Side-chain substitutions in a nanobody designed against a bacterial cupin

The target is a bacterial cupin with the sequence: MTMPAVRWEDIPLEDVRPGVRRRGFGTNDVLLVMNLCEPGMDLRPHVHEFDQIAMIVKGRCNYFVGDERSEMGPGSILLIPAGEEHYIEPLGEETVENIDLFAPARQDLAHLTDWMREPSATN

The starting nanobody (VHH), numbered sequentially rather than by an antibody scheme, is: EVQLVESGGGLVQPGGSLTLSCAASGFTISGYVLAWYRQAPGKKRELVAGVFSEDRIKYMDSVKGRFTISRDNAKNSVYLQMNSLRAEDTAVYYCAAFKSGDDGDLYWGQGTLVTVSS

Here is the predicted structure of the unmutated complex.
């Protein structure tokens, strides 16, 4: 399947909760989720059965995984093993742009790639 | 009422074995990830072992080859067989059940104490 290059900002956003929005790009096997995390967002530790790789594109944050804290900024990358409780805490006043990678693709987030099957990407 | 109830903890000598059991009530464990966590005094809770959907099993490195997690959907239970116990295995052990997603269900038991001491 071949499509033109796209920009993250052109991909539809969905609201997740106050201060958190996201958009997705991927295949049947791999999902990338771009999260926009606002300063002051509610900090919600959570756990899931998927390995997750977090990458910071913009802003600074603390990322908590189990009992470890990592301070991250643009270019930072972090492995979050399945079953580890984790959460992100934005630092400063800037929106944090965090890409999460999942392999295999998360079925519960499959809707985030529905836009890729629409004709607008080629017209 | 949803409950996870752990049992089988106790005092054991180094090199000994224990079997922890976790019985679920108020929900059916099929379709859930089942996991054992532990928390030693003054430490954060850590994942020990997990039985993920479709029989994918994960262990923390320090327990691989010594601990075995298993599930029995017919008895609505999950187990942790702990062999070759060491002092560093001393902790309160918690059973957990969860589904995927940021808003998925997450259930915890109240814990069972395991003490490994000579």
């Amino acid at each position: 399947m071949t499509m033109p290059a796209v920009r993250w900002e052109d991909i539809p956003l969905e609201d997740v909760r106050p201060g958190v929005r996201r958009r997705g790009f991927g295949t049947n096997d791999v999902l990338l989720v771009m999260n926009l995390c606002e300063p002051g967002m509610d900090l919600r530790p959570h756990v899931h059965e998927f390995d997750q790789i977090a990458m910071i594109v913009k802003g600074r944050c603390n990322y908590f995984v189990g009992d470890e804290r990592s301070e991250m900024g643009p270019g930072s990358i972090l492995l979050i093993p399945a079953g580890e409780e984790h959460y992100i805490e934005p630092l400063g006043e800037e929106t944090v742009e965090n890409i999460d990678l999942f392999a295999p693709a998360r079925q519960d987030l499959a809707h985030l790639t529905d836009w890729m099957r629409e004709p607008s990407a080629t017209n | 009422e949803v409950q996870l109830v752990e049992s089988g903890g106790g005092l054991v000598q180094p090199g000994g074995s224990l079997t922890l059991s976790c019985a679920a009530s108020g929900f059916t464990i099929s379709g859930y990830v089942l996991a054992w966590y532990r928390q030693a005094p003054g430490k954060k809770r850590e994942l020990v072992a997990g039985v993920f959907s479709e029989d994918r099993i994960k262990y923390m490195d320090s327990v691989k080859g010594r601990f075995t997690i298993s599930r029995d959907n017919a008895k609505n239970s999950v187990y942790l067989q702990m062999n070759s116990l060491r002092a560093e295995d001393t902790a309160v052990y918690y059973c957990a059940a969860f589904k995927s997603g940021d808003d998925g269900d997450l259930y915890w038991g109240q814990g069972t104490l395991v003490t490994v001491s000579s």

All structures and binding effects described here are predicted by computation, and none is measured in the laboratory.

1. The first design combines F52I in CDR2 with S100V in CDR3, and it is predicted to weaken binding. In the starting design, the binder's F52 rests against the target's E49 and A82, while S100 only grazes target residues E49, F50 and D108. With both replaced by branched aliphatic side chains, the model cannot place the nanobody reliably. Loss of the flat aromatic face is a plausible cause, but the two effects cannot be separated. The starting design remains the running best.

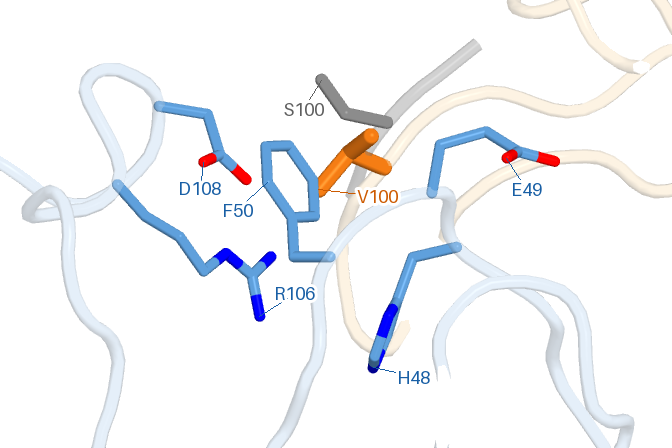
S100V is shown with the old side chain in gray, the new one in orange, and target residues H48, E49, F50, R106 and D108 in blue. Dashes in these pictures mark polar contacts in a single prediction; the text goes by what most predictions agree on, which may be fewer bonds.

2. With G101Y+L106D, both in CDR3, predicted affinity decreases. The binder's G101 originally lies at the edge of contact with the target's H48, F50, R106 and D108, and its L106 covers the target's V47. The variant has no dependable binding geometry. A tyrosine may not fit where glycine sits, and an aspartate is a poor partner for a nonpolar valine, so either could be responsible.

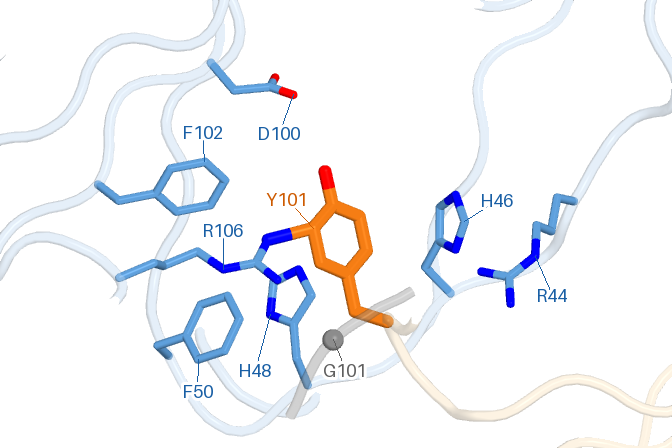
G101Y is shown among the target's R44, H46, H48, F50, D100, F102 and R106.

3. The single CDR3 substitution K99Y is computed to be unfavorable. The binder's K99 makes only marginal contact with the target's E49, yet the tyrosine variant cannot be positioned with confidence. So slight a contact does not explain the result. The lysine may contribute through its charge near an acidic surface, or through the shape of the loop.

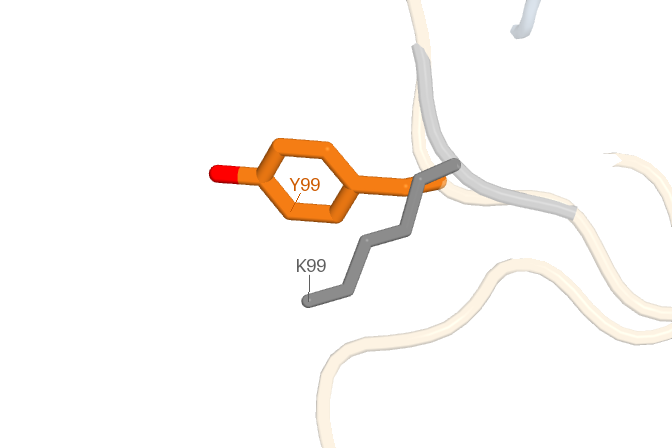
K99Y is shown alone, as no target residue is near enough to be drawn.

4. A design carrying F52M+K58W in CDR2 is less likely to bind, by the model. It gives up both the phenyl ring that lies against the target's E49 and A82 and the lysine that forms a salt bridge with the target's D51. No reliable complex emerges to show what methionine and tryptophan do instead, and neither can be blamed individually.

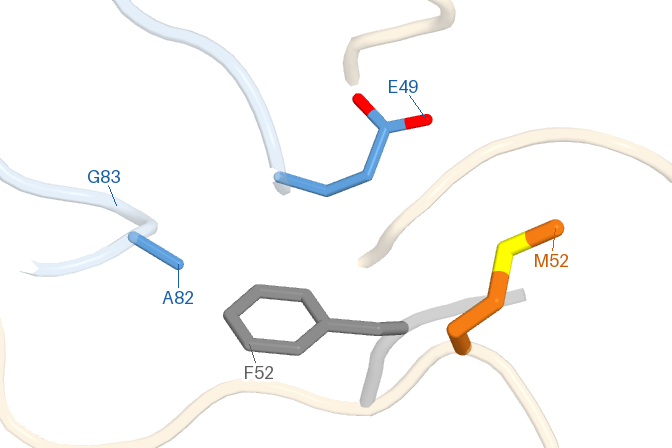
F52M is overlaid on the earlier design's pose, beside the target's E49, A82 and G83.

5. The pair F52Y+S100K is inferior to the running best by the score. Tyrosine keeps the ring that meets the target's E49 and A82 but adds a polar hydroxyl, while lysine brings a positive charge to a position near the target's E49 and D108. That charge seems complementary, but the nanobody's placement becomes uncertain, and a benefit from one substitution could be hidden by the cost of the other.

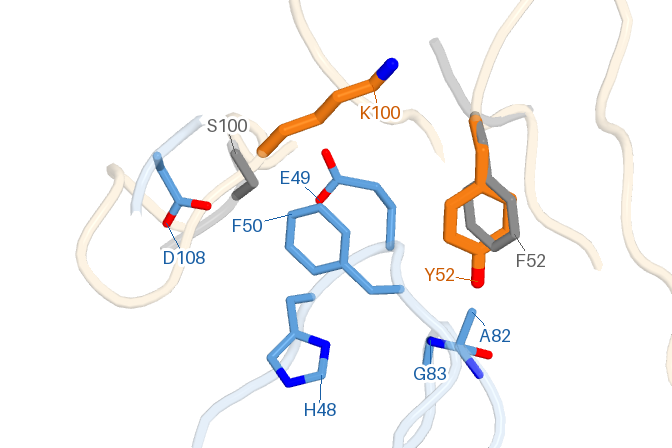
F52Y+S100K is overlaid on the earlier design's pose, with target residues H48, E49, F50, A82, G83 and D108.

6. L106M in CDR3 leaves predicted affinity essentially unchanged. Methionine lies against the target's V47 just as leucine does, although the binder's F98 loses its contact with the target's E49. The position appears to tolerate another nonpolar side chain of similar size. With nothing gained, the starting design is still the running best.

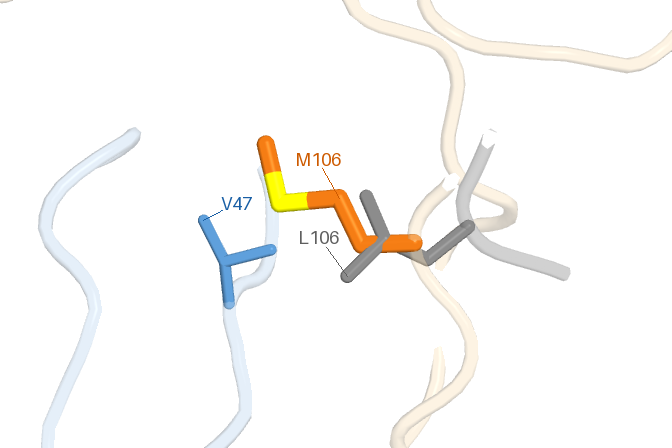
L106M is shown next to the target's V47.

7. S100R in CDR3 is predicted to strengthen binding. Where serine hardly reaches the target, the long arginine side chain lies against its E49, and the nanobody shifts on the surface. The binder's G101 gains a backbone hydrogen bond to E49, and its F98 now reaches the target's G83. There are costs too: the binder's V33 leaves E49, and its D102 loses a salt bridge with the target's R22 and comes close to the like-charged target residue D108. The new interactions, with a positive charge beside acidic E49, presumably outweigh these losses. This design becomes the running best.

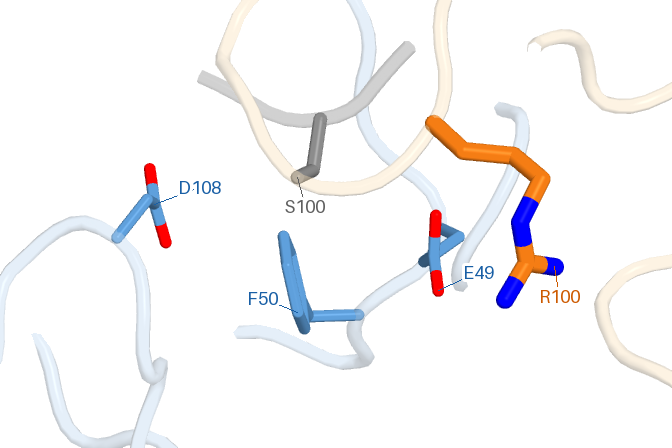
S100R is shown with the target's E49, F50 and D108.

8. When D102E is added in CDR3, predicted affinity increases. The close approach of the binder's aspartate to the target's D108 is relieved, and the glutamate only skims target residues V47, H48, F50, R106 and D108. In the binder's framework, R45 gains a backbone hydrogen bond to the target's D67. Since the charge is unchanged, the likely explanation is that an extra methylene lets the carboxylate move away from D108. The substitution is carried forward with S100R.

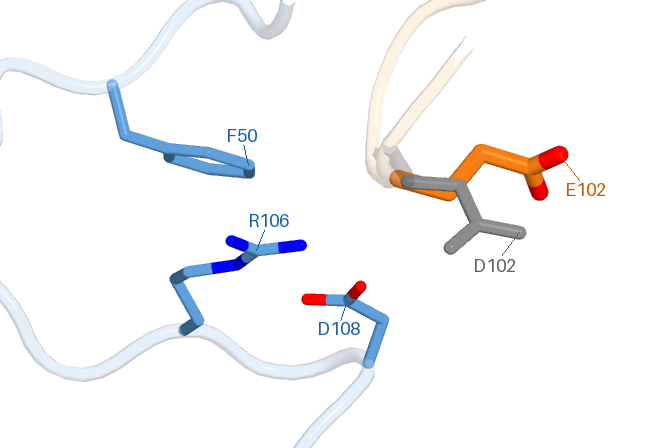
D102E is shown with target residues F50, R106 and D108.

9. V33L in CDR1 is predicted to weaken binding greatly. In the running best, the binder's V33 has only a glancing contact with the target's E49, and with leucine the model finds no convincing arrangement of the two proteins. The contact alone does not account for so large an effect. There may simply be too little room here for a longer, differently branched side chain.

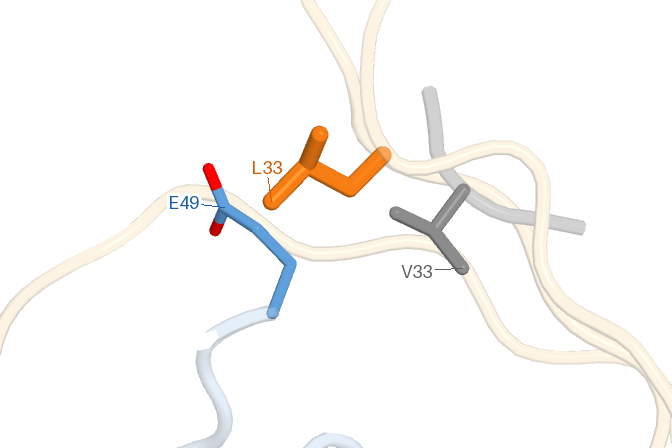
V33L is shown beside the target's E49.

10. K58N+F98W, spanning CDR2 and CDR3, is computed to be favorable. Tryptophan retains the phenylalanine's contacts with the target's V47, H48, E49 and G83, and it adds a hydrogen bond to E49, which an indole NH can donate and a phenyl ring cannot. Asparagine gives up the salt bridge with the target's D51 and finds no lasting partner. Elsewhere, the binder's V33 returns to E49, its R45 loses the hydrogen bond to the target's D67, and its F52 loses a contact with G83. The tryptophan is a plausible source of the gain, but neither substitution is tested alone. Both enter the running best.

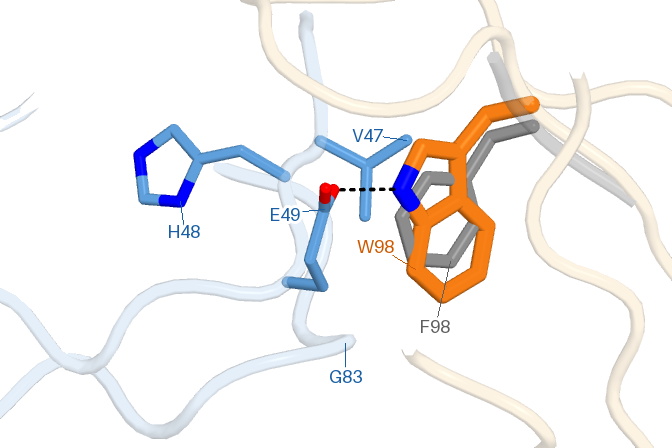
F98W is shown against the target's V47, H48, E49 and G83.

11. F52Y, now made on its own, is far inferior by the score. The binder's F52 sits against the target's E49 and A82, and adding a single hydroxyl leaves no trustworthy model of the complex. The ring probably occupies a snug site where the extra oxygen either clashes or is buried without a partner. This suggests that F52Y could also account for the outcome of design 5, although the background differs.

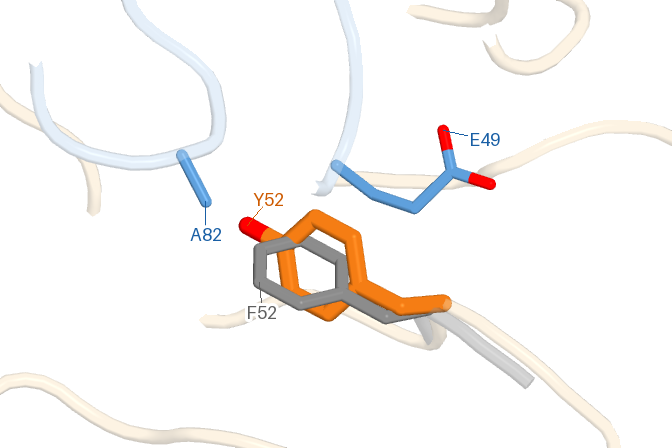
F52Y is superimposed on the earlier design's pose, with the target's E49 and A82.

12. With L106Y in CDR3, predicted affinity decreases sharply. The binder's L106 by now touches both V47 and E85 of the target, whereas the tyrosine variant has no well-defined placement. Given that methionine is tolerated in design 6, the site seems to suit a medium-sized aliphatic chain better than a rigid ring with a polar tip.

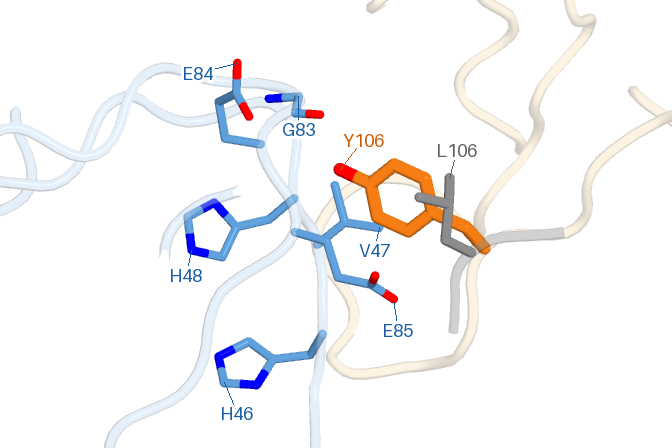
L106Y is superimposed on the earlier design's pose, among target residues H46, V47, H48, G83, E84 and E85.

13. F52R makes the nanobody much less likely to bind, by the model. An arginine might be expected to pair with the target's E49, but it replaces a ring that contacts both E49 and A82, and no credible complex results. Nonpolar fit appears to matter more than complementary charge at this CDR2 position.

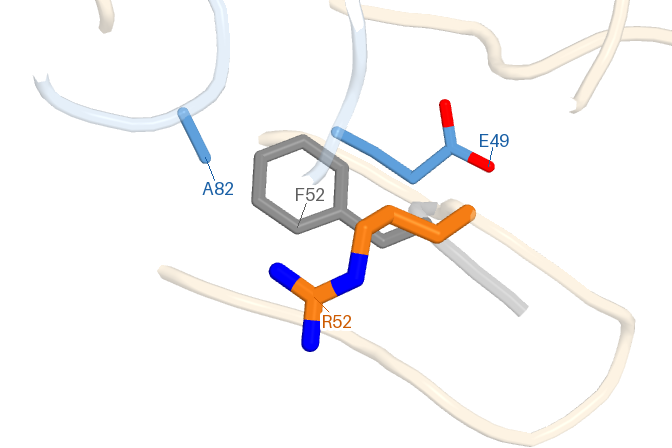
F52R is placed on the earlier design's pose, next to the target's E49 and A82.

14. The CDR3 pair E102F+G104Y is computed to be strongly unfavorable. The binder's E102 only brushes the target's V47 to F50, R106 and D108, but its G104 forms a main-chain hydrogen bond with the backbone of V47. The variant cannot be placed reliably. Glycine allows close approach and backbone angles that other residues resist, so tyrosine may disrupt that bond, though the phenylalanine could also contribute.

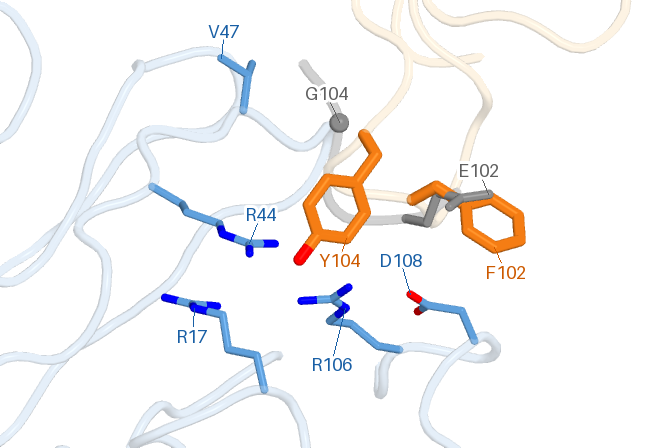
E102F+G104Y is shown with the target's R17, R44, V47, R106 and D108.

15. F52N brings a large decrease in predicted affinity. Asparagine is small and polar, ill suited to replacing the broad surface that phenylalanine presents to the target's E49 and A82, and the binding geometry is again unresolved. Together with tyrosine and arginine, it suggests that both the shape and the nonpolar character of the phenyl ring matter.

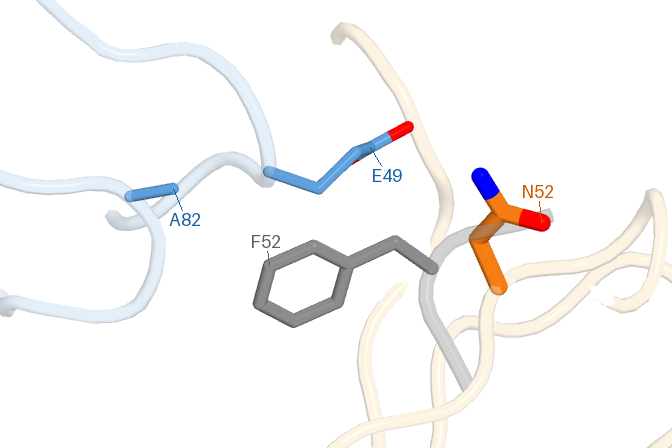
F52N is overlaid on the earlier design's pose, with target residues E49 and A82.

16. D105T+L106Y in CDR3 is predicted to weaken binding severely. In the running best, the binder's D105 lightly contacts the target's P45 and V47, and its L106 lies against V47 and E85. The variant yields no dependable complex. Because L106Y alone is very unfavorable in design 12, the result shows only that threonine does not rescue it. Design 10 remains the running best.

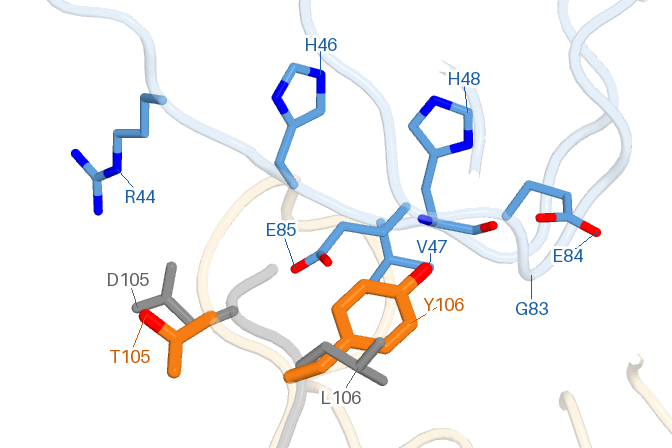
D105T+L106Y is placed on the earlier design's pose, among the target's R44, H46, V47, H48, G83, E84 and E85.

17. The charge reversal E102K in CDR3 is superior by the score. Glutamate has only faint contacts with the target, whereas lysine settles against its D108. No salt bridge is evident, but the order at this position fits an electrostatic reading: aspartate is repelled by D108, glutamate can avoid it, and lysine can approach it favorably. The substitution joins the running best.

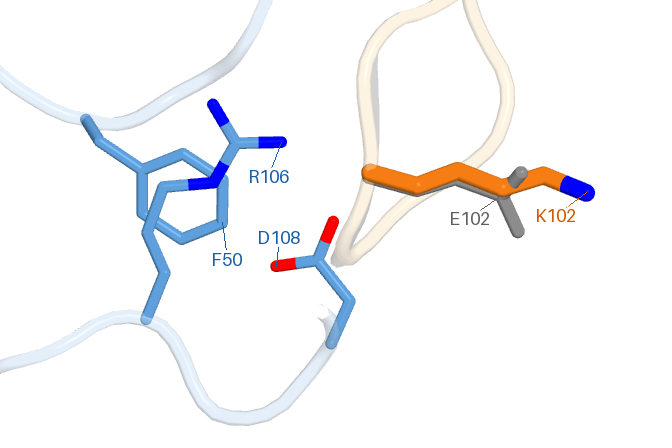
E102K is shown with the target's F50, R106 and D108.

18. With R100H in CDR3, predicted affinity decreases. The binder's R100 by this stage only grazes the target's E49, and histidine does the same, so the contacts do not explain the difference. Histidine is shorter and mostly uncharged at neutral pH, and it may lose a longer-range attraction to this acidic patch. Arginine is retained.

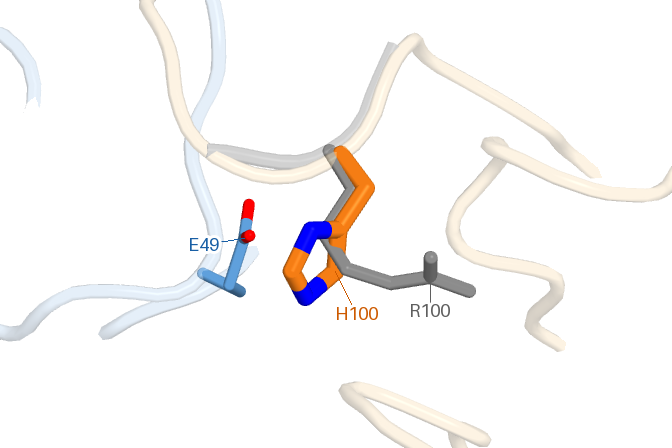
R100H is shown beside the target's E49.

The best design overall is design 17, which carries K58N+F98W+S100R+D102K relative to the start. It is far superior to the starting nanobody by the score, and its interface is predicted with confidence.

Its sequence is: EVQLVESGGGLVQPGGSLTLSCAASGFTISGYVLAWYRQAPGKKRELVAGVFSEDRINYMDSVKGRFTISRDNAKNSVYLQMNSLRAEDTAVYYCAAWKRGKDGDLYWGQGTLVTVSS

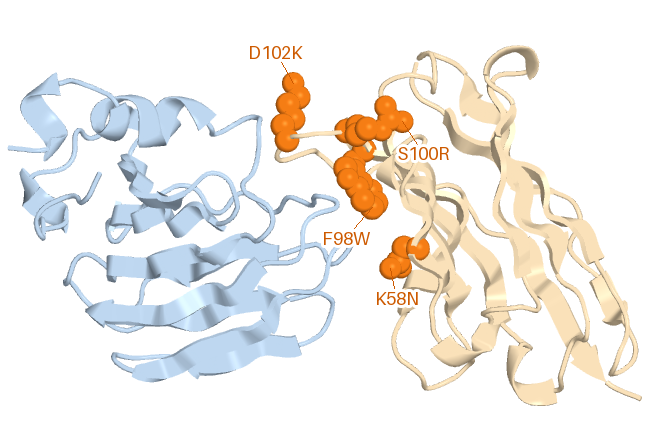
The whole final complex is shown with the target in pale blue, the binder in pale orange, and the side chains that differ from the start as orange spheres.

The predictions favor a binder that encloses the target loop around V47 and E49. At binder position 98, they favor a large aromatic residue, with tryptophan (introduced alongside K58N) spanning the target's V47, H48, E49 and G83 and hydrogen bonding to E49. At position 52 they favor phenylalanine, against the target's E49 and A82, and at position 33 a compact valine. Position 106 suits a medium-sized nonpolar chain over the target's V47, either leucine or, in the starting background, methionine. Hydrogen bonds involving the backbone complete this core, linking the binder's R56 and G101 to E49, its G104 to V47, and its Y37 to G83.

Around the core, the predictions favor charges matched to the local surface. Long, positive side chains suit binder positions 100 and 102, near the target's E49 and D108. In the final complex, the binder's acidic D103 and D105 form salt bridges with the target's R106 and R44, respectively, and its framework K44 lies against the target's D67 and pairs with E68. The starting salt bridge to the target's D51 appears dispensable, at least when W98 is present.

The predictions argue against replacing the binder's F52, even with tyrosine, and against leucine at 33, tyrosine at 99 or 106, histidine at 100, and a negative charge close to the target's D108. Bulky replacements for the binder's G101 and G104 also warrant caution, although each is tested only together with another substitution.